The target is SUPPRESSOR-OF-WHITE-APRICOT/SURP RNA-binding domain containing protein 1 (SWAP1) from Arabidopsis thaliana.

Target sequence: LPADVAMELNGVLGNLNGTKESIKSAKIWFMQRSPFAPALAEALRDRVFAMDDSDRQMHIVYLANDILFDSLQRRTNLHEFDNEALAFRPILGSMLGRIYHFPQNKEENQSRLEKILQFWASKEVFDQDTISSLEKEMKSGP

Starting antibody Fv, numbered sequentially along each chain: VH: QVQLQESGPGLVKPSQTLSLTCTVSGYSFTDYYIHWVRQAPGQGLEWMGSINPSGGSTSYNQKFKDRLTISKDTSKNQVVLTMTNMDPVDTATYYCARDLYFGEYYFDYWGHGTLVTVSS VL: DIVMTQTPLSLPVTPGEPASISCRASQSVSNYLAWYQQKPGQAPRLLIYDASNRATGIPPRFSGSGYGTDFTLTINNIESEDAAYYFCQQYDNWPYTFGEGTKVEIK

Predicted complex (target, then binder):
């Protein structure tokens, strides 16, 4: 990940709060850097692990959700995952697992994360086998 | 059963402060943003602002930013709209509405609205 | 702000026939467009989201279409209970903005 992109990412995440405006702004920035999507997705997962505030961890999950929906609408082959879905798939299980087992707001966040996975299934962001695998990874934890 | 219910004064004098409460039930309070939308008589709907009841983050339409505060009381399942310096042009029916905290931006449930008249 | 223009503002309809309501955005909103129904003294009710998806419990006679700037709500086989106020809402950019609404009346 280039140093200037990494620095920009730190700024973007610093402005990320619980508003849909801030989440959409961050998503726009991310989508403009689509070639870096795998490295950026890994950076988001790493940031969730470094955070000690589950509200801010959840903001990153909301950001990931917004990115996945934007990319889904651009998907040219419904039978294959788009660029961003492919970038996020390998890191989502551990990212969600970190929050699922985080002690702050644990029960509320567990419920939210389970609902988000079902939402992704219902909108076909990922197929059912992938959703089942993510749920298993999330609940198993680190 | 999901319900949103607005409550507050029906009449406010010019320059006074309006306080409206949206009380919700039938779902987990922190799972949905609460938005305030108003409709002046014979006019269209106007989005005012929203709050994330989980962390309390707020968004405001710039038109109202200097006069509008949206706050919450999680223990009462309530969101409160406070708007200062009311004017007769602010006469409207005020609605609260909810949207899902992720991915969705449209309103699946609305309150029935409460009419606020601003008059001497 | 994105201006949403609805036409017509008043629409007399005959039961059993189709009716259409147009919503035009001042700039592209992609498919980020919802339609609502509101009857006097009642809360607004979501009909259509993402331009073309029916909300849970909405009869199939309601359909939405469009992308970008031009959107249509179609009500096939109008029933007397469909007399109501209908409005669109864009959610592509803040602030959210609404169409002026269309009053549908049975003739």
């Amino acid at each position: 990940l280039p140093a200037d992109v990494a620095m920009e990412l730190n700024g973007v995440l610093g402005n990320l709060n619980g508003t849909k405006e801030s989440i959409k702004s961050a998503k726009i920035w991310f989508m403009q850097r689509s070639p870096f999507a795998p490295a950026l997705a890994e950076a988001l997962r790493d940031r969730v692990f470094a955070m000690d505030d589950s509200d801010r961890q959840m903001h990153i999950v909301y950001l990931a959700n917004d990115i996945l929906f934007d990319s889904l609408q651009r998907r040219t082959n419904l039978h294959e995952f788009d660029n961003e879905a492919l970038a996020f798939r390998p890191i989502l299980g551990s990212m969600l697992g970190r929050i699922y087992h985080f002690p702050q707001n644990k029960e509320e966040n567990q419920s939210r994360l389970e609902k988000i996975l079902q939402f992704w299934a219902s909108k076909e962001v990922f197929d059912q086998d992938t959703i089942s695998s993510l749920e298993k990874e999330m609940k198993s934890g680190p | 059963q999901v319900q949103l219910q607005e409550s507050g004064p029906g009449l406010v004098k010019p320059s006074q402060t309006l306080s409206l409460t949206c009380t919700v039930s039938g779902y987990s309070f922190t799972d949905y943003y609460i938005h305030w939308v108003r409709q002046a008589p014979g006019q269209g709907l106007e989005w005012m602002g929203s709050i994330n009841p989980s962390g309390g983050s707020t968004s405001y339409n710039q038109k109202f930013k200097d006069r509008l505060t949206i706050s919450k009381d999680t223990s009462k399942n309530q969101v409160v709209l406070t708007m200062t310096n009311m004017d007769p042009v602010d006469t409207a029916t005020y609605y609260c509405a909810r949207d899902l905290y992720f991915g969705e931006y449209y309103f699946d449930y609305w309150g029935h609205g409460t009419l606020v008249t601003v008059s001497s | 702000d994105i201006v949403m223009t609805q036409t017509p503002l008043s629409l007399p309809v005959t039961p059993g026939e189709p009716a259409s309501i147009s919503c035009r955005a001042s700039q592209s909103v992609s498919n980020y467009l919802a339609w609502y129904q509101q009857k006097p003294g009642q809360a607004p009710r979501l009909l259509i989201y993402d331009a073309s998806n029916r909300a849970t419990g909405i009869p199939p006679r309601f359909s939405g279409s469009g992308y970008g700037t031009d959107f249509t709500l179609t009500i096939n086989n109008i029933e007397s209970e469909d007399a109501a106020y209908y409005f669109c809402q864009q959610y592509d950019n803040w602030p959210y903005t609404f169409g002026e609404g269309t009053k549908v009346e049975i003739k």

All structures and outcomes here are computed predictions, untested by experiment.

Problem 1. Can heavy S57->Y + heavy E104->Q + light N31->S be regarded as beneficial for engaging the target?

Solution. No, the combination is predicted to be detrimental. In CDR-H2, tyrosine reaches beyond target G18 to N17 and H59, while light S31 hydrogen-bonds to target Q73. Neutral heavy Q104, however, loses a salt bridge to target K123 and contact with F119. No single mutation can be blamed.

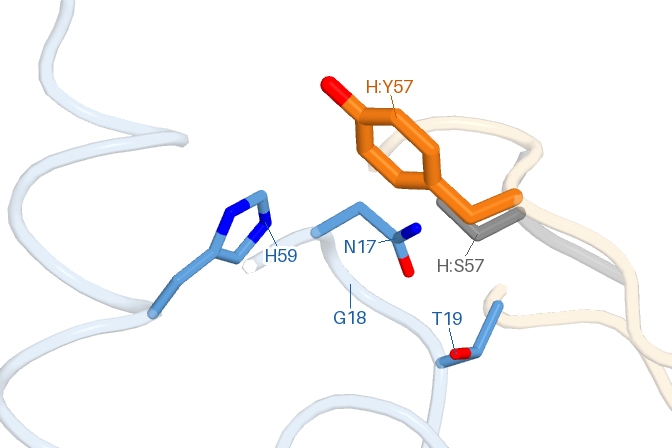
Heavy S57->Y near target N17, G18 and H59, with the old side chain gray, the new one orange and target residues blue. Only one of the repeated predictions is pictured each time, with dashes for its possible hydrogen bonds; the text follows the consensus of the predictions, so the two can differ.

Problem 2. Does heavy L100->Y + light N31->S give the target a stronger partner than the running best?

Solution. No, an equivalent one is predicted. In CDR-H3, tyrosine keeps leucine's backbone hydrogen bond to target K20 and its contact with F119, so the ring appears to add little. Light S31 makes no lasting contact.

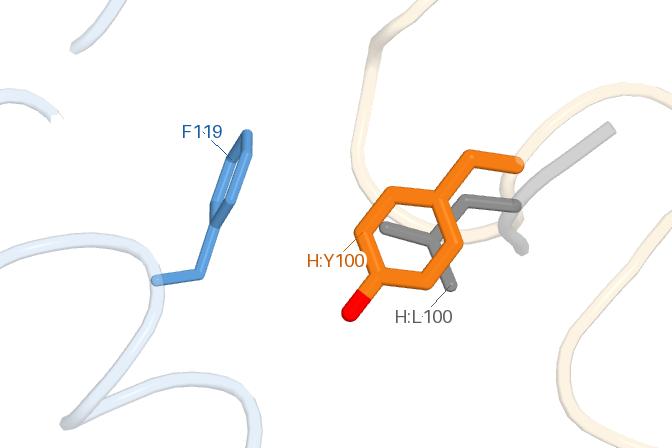
Heavy L100->Y beside target F119.

Problem 3. How does light N31->S + light W94->L alter recognition of the target?

Solution. Predicted recognition worsens. The CDR-L3 tryptophan spans target K20, E21 and K24, whereas the smaller leucine reaches only E21, and some heavy-chain packing also disappears. These losses may outweigh light S31's hydrogen bond to target Q73.

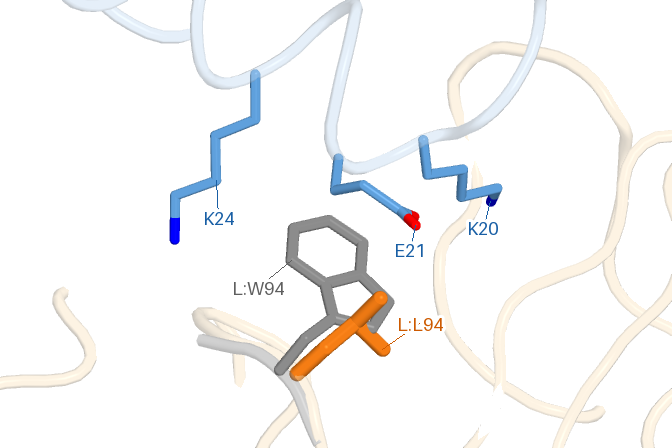
Light W94->L beside target K20, E21 and K24.

Problem 4. Is heavy F102->W + light N31->S beneficial for engagement?

Solution. No, it is predicted to be inconsequential. The larger CDR-H3 ring retains target Y62, N65, I116 and F119 and adds R112 and K115. Heavy S57, heavy Y101 and light W94 all lose some packing, perhaps cancelling the gain.

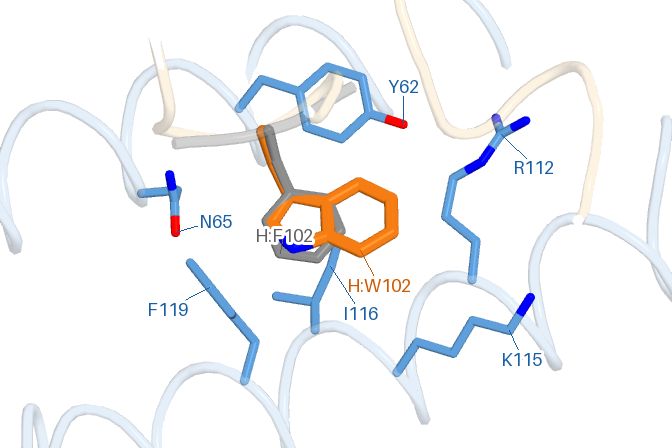
Heavy F102->W among target Y62, N65, R112, K115, I116 and F119.

Problem 5. Does heavy S57->D + light N31->S make a stronger partner?

Solution. Yes, a stronger one is predicted, and this mutant becomes the running best. Serine merely rests against target G18; aspartate also meets N17 and hydrogen-bonds to the G18 backbone. Light position 31 only grazes target Q73 either way, so a better fit to the loop around G18 is the likelier cause, though it is not isolated.

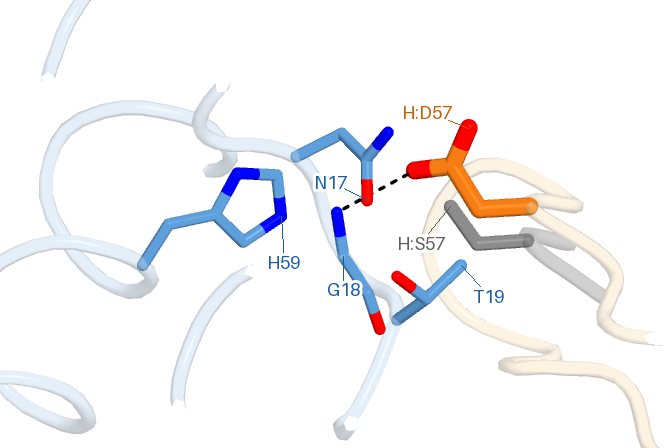
Heavy S57->D near target N17, G18, T19 and H59.

Problem 6. How does heavy D57->S + light D92->E affect recognition?

Solution. Modelled recognition worsens. Light E92 preserves the salt bridge and backbone hydrogen bond to target K24. Serine bonds to the backbone of target N17 instead of G18, possibly a less useful attachment, despite new contact between heavy T30 and target E108.

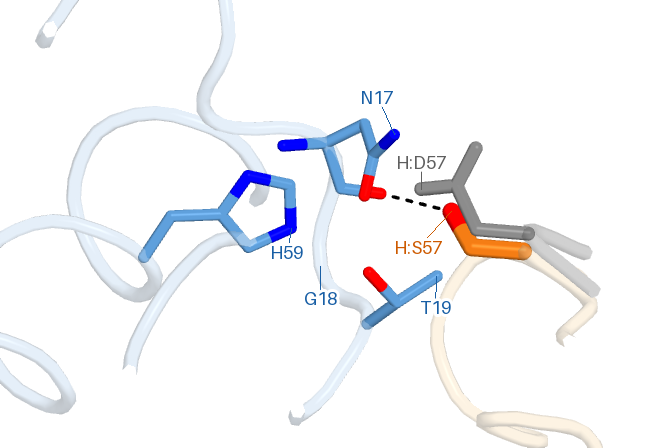
Heavy D57->S near target N17, G18, T19 and H59.

Problem 7. Can heavy D57->S + heavy D99->E be considered beneficial?

Solution. No, it is predicted to be strongly detrimental. Serine now only brushes the target's N17 to T19 loop. Heavy E99 keeps the CDR-H3 salt bridge to target K20 and lies against that lysine. Its extra length may disturb the fit, but the contacts do not fully explain so large a drop.

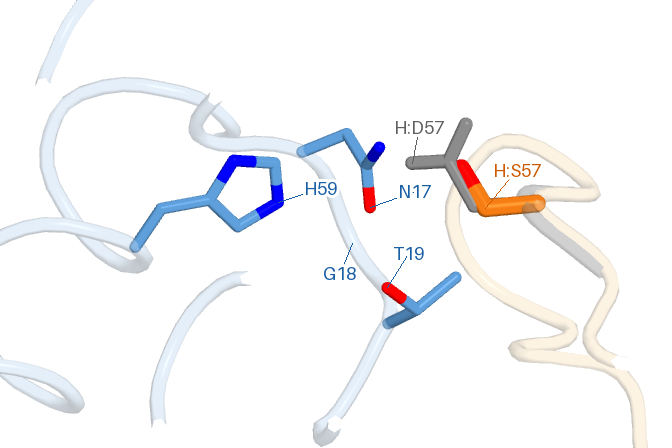
Heavy D57->S with target N17, G18, T19 and H59.

Problem 8. Does heavy S28->D + heavy D57->Q offer the target a stronger partner?

Solution. No, a weaker one is expected. Heavy D28 in CDR-H1 gains a salt bridge to target K115, but glutamine loses the bond to the target G18 backbone. Heavy T30 and D31 also lose polar links to target R112, so the new charge pair may not repay the losses.

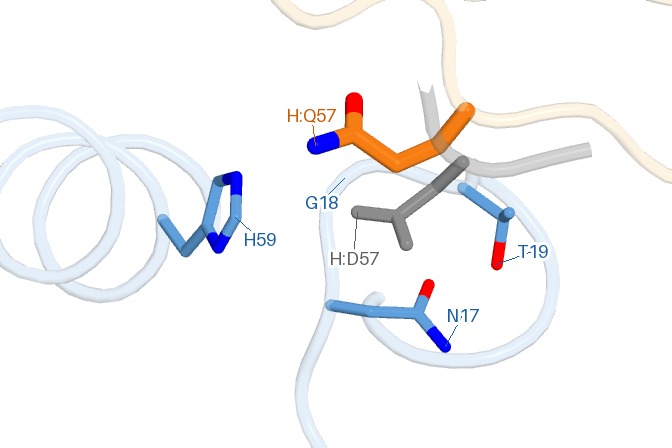
Heavy D57->Q near target N17, G18, T19 and H59.

Problem 9. How does heavy D57->S + light N53->D change recognition?

Solution. It worsens in the prediction. Light D53 and D50 in CDR-L2 form salt bridges with target K123, while light Y49 loses its hydrogen bond there. Light D92's bridge to target K24 and heavy D57's bond to target G18 also disappear, plausibly a poor exchange.

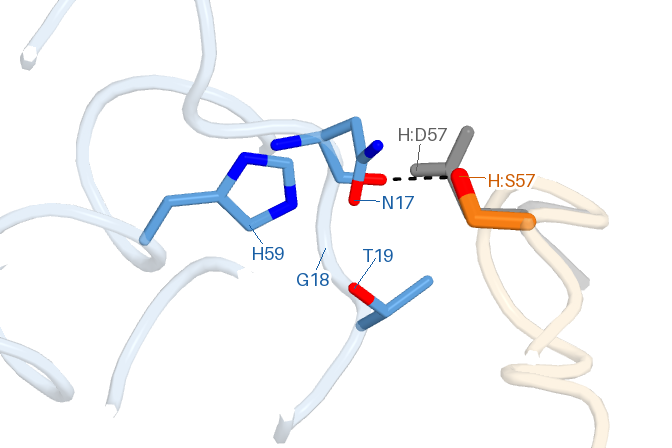
Heavy D57->S beside target N17, G18, T19 and H59.

Problem 10. Can heavy Y101->F be regarded as beneficial?

Solution. Yes, it is predicted to be beneficial and is carried forward. In the running best, this CDR-H3 tyrosine lies against target Y62 alone; phenylalanine also reaches R112, K115 and I116. This lone mutation earns the credit. Removing the hydroxyl probably lets the ring settle against the isoleucine and the nonpolar stems of the basic residues.

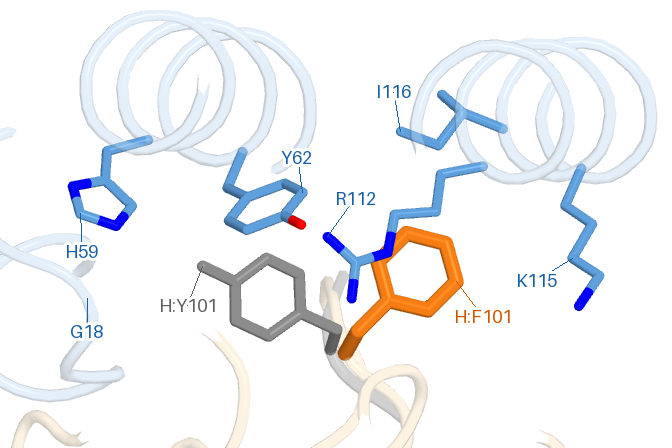
Heavy Y101->F among target Y62, R112, K115 and I116.

Problem 11. Does heavy D57->S + heavy F101->Y + light W94->Y yield a stronger partner?

Solution. No, a far weaker one is predicted. Serine's hydrogen bond goes to target N17 rather than G18, heavy Y101 retains only target Y62, and light Y94 loses target K20 and K24. Thinner contact across these patches probably adds up.

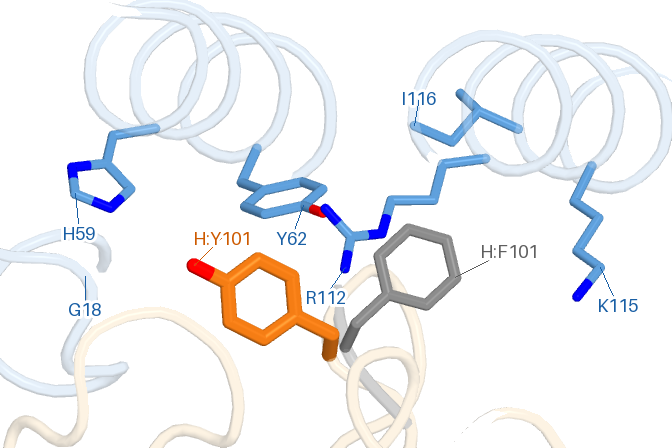
Heavy F101->Y among target Y62, R112, K115 and I116.

Problem 12. How does heavy D57->S + heavy F101->Y + heavy E104->Q alter recognition?

Solution. Computed recognition worsens greatly. Serine loses target G18, and tyrosine loses target K115 and I116. Heavy Q104 keeps the backbone hydrogen bond to target K20, making the two reversions the likelier causes.

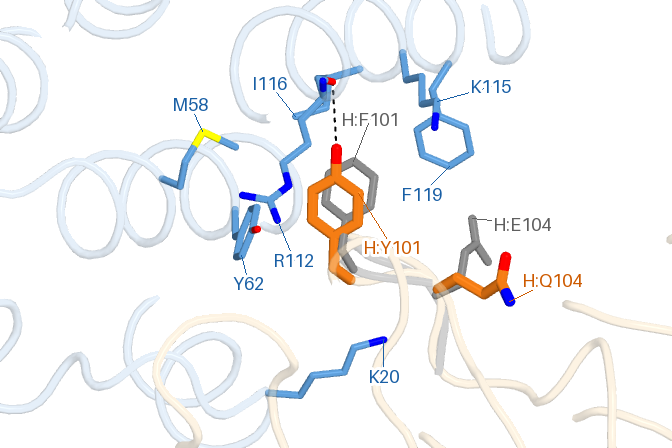
Heavy F101->Y + heavy E104->Q with target K20, Y62, R112, K115, I116 and F119.

Problem 13. Is heavy S28->D + heavy S54->R + heavy E104->Q + light W94->F beneficial for engagement?

Solution. Yes, a benefit is predicted, and all four mutations enter the running best. In CDR-H2, heavy S54 hydrogen-bonds to target R112. The longer, positive arginine instead forms salt bridges with target D55 and E108 and hydrogen-bonds to N109, despite the like charge of R112 nearby.

Heavy D28 makes no stable contact, and heavy Q104 keeps its backbone bond. Light F94 retains target K20 and E21 but loses K24, which also loses its salt bridge with light D92. Heavy Y105 and light Y32 gain packing. Arginine is a plausible driver, but no mutant isolates it.

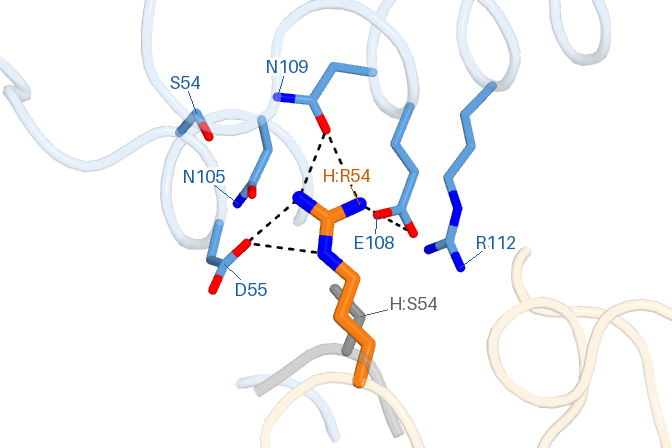
Heavy S54->R among target D55, E108, N109 and R112.

Problem 14. Does heavy D57->Q + light S30->D + light D92->E give the target a stronger partner?

Solution. No, an equivalent one is predicted, so the running best stands. Glutamine loses the hydrogen bond to target G18, and heavy R54 loses its bridge to target D55. Light D30 in CDR-L1 pairs with target R74, perhaps compensating, although it approaches the negative D70. Light position 92 only skims target K24 either way.

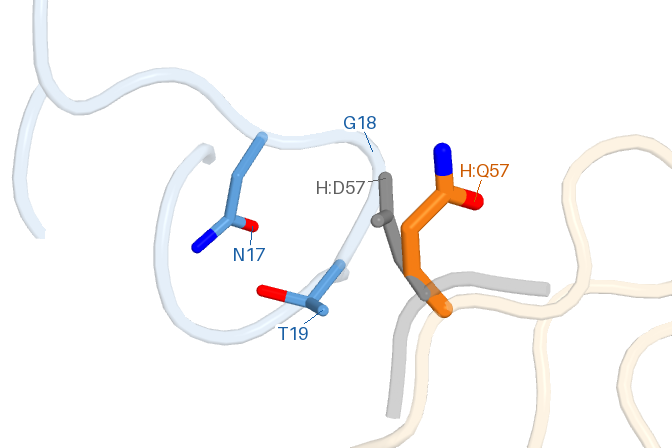
Heavy D57->Q near target N17, G18 and T19.

The overall best is mutant 13, predicted to be far better than the start, with a confidently modelled interface. It carries heavy S28->D + heavy S54->R + heavy S57->D + heavy Y101->F + heavy E104->Q + light N31->S + light W94->F.

Final sequence: VH: QVQLQESGPGLVKPSQTLSLTCTVSGYDFTDYYIHWVRQAPGQGLEWMGSINPRGGDTSYNQKFKDRLTISKDTSKNQVVLTMTNMDPVDTATYYCARDLFFGQYYFDYWGHGTLVTVSS VL: DIVMTQTPLSLPVTPGEPASISCRASQSVSSYLAWYQQKPGQAPRLLIYDASNRATGIPPRFSGSGYGTDFTLTINNIESEDAAYYFCQQYDNFPYTFGEGTKVEIK

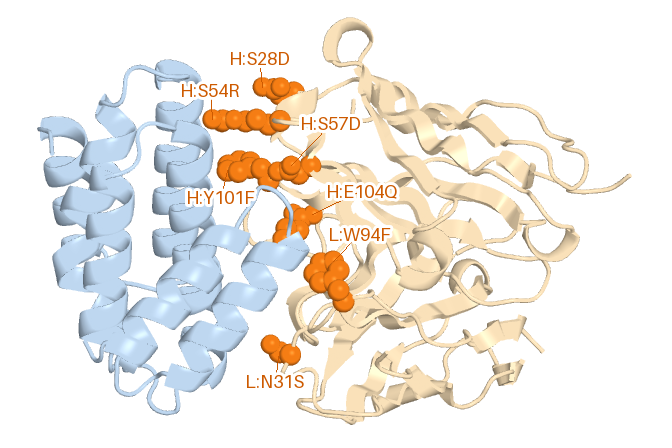
The final complex, with the target pale blue, the binder pale orange and side chains that differ from the start as orange spheres.

The predictions favor nonpolar aromatic rings at heavy 101 and 102 against the target's helical surface around Y62, I116 and F119, with the clearest evidence for heavy F101. Target K20 is held by heavy D99, the rings of heavy Y33 and Y105, and the backbone at heavy 100 and 104. On evidence from combined mutations, they also favor a short acid at heavy 57 for the target G18 backbone, arginine at heavy 54 for target D55 and E108, and phenylalanine or tryptophan at light 94.

The predictions argue against tyrosine at heavy 101 and, less directly, serine at heavy 57, glutamate at heavy 99, and leucine or tyrosine at light 94. Larger side chains at heavy 100 or 102 bring no evident gain, and an added salt bridge does not ensure one when existing contacts are lost.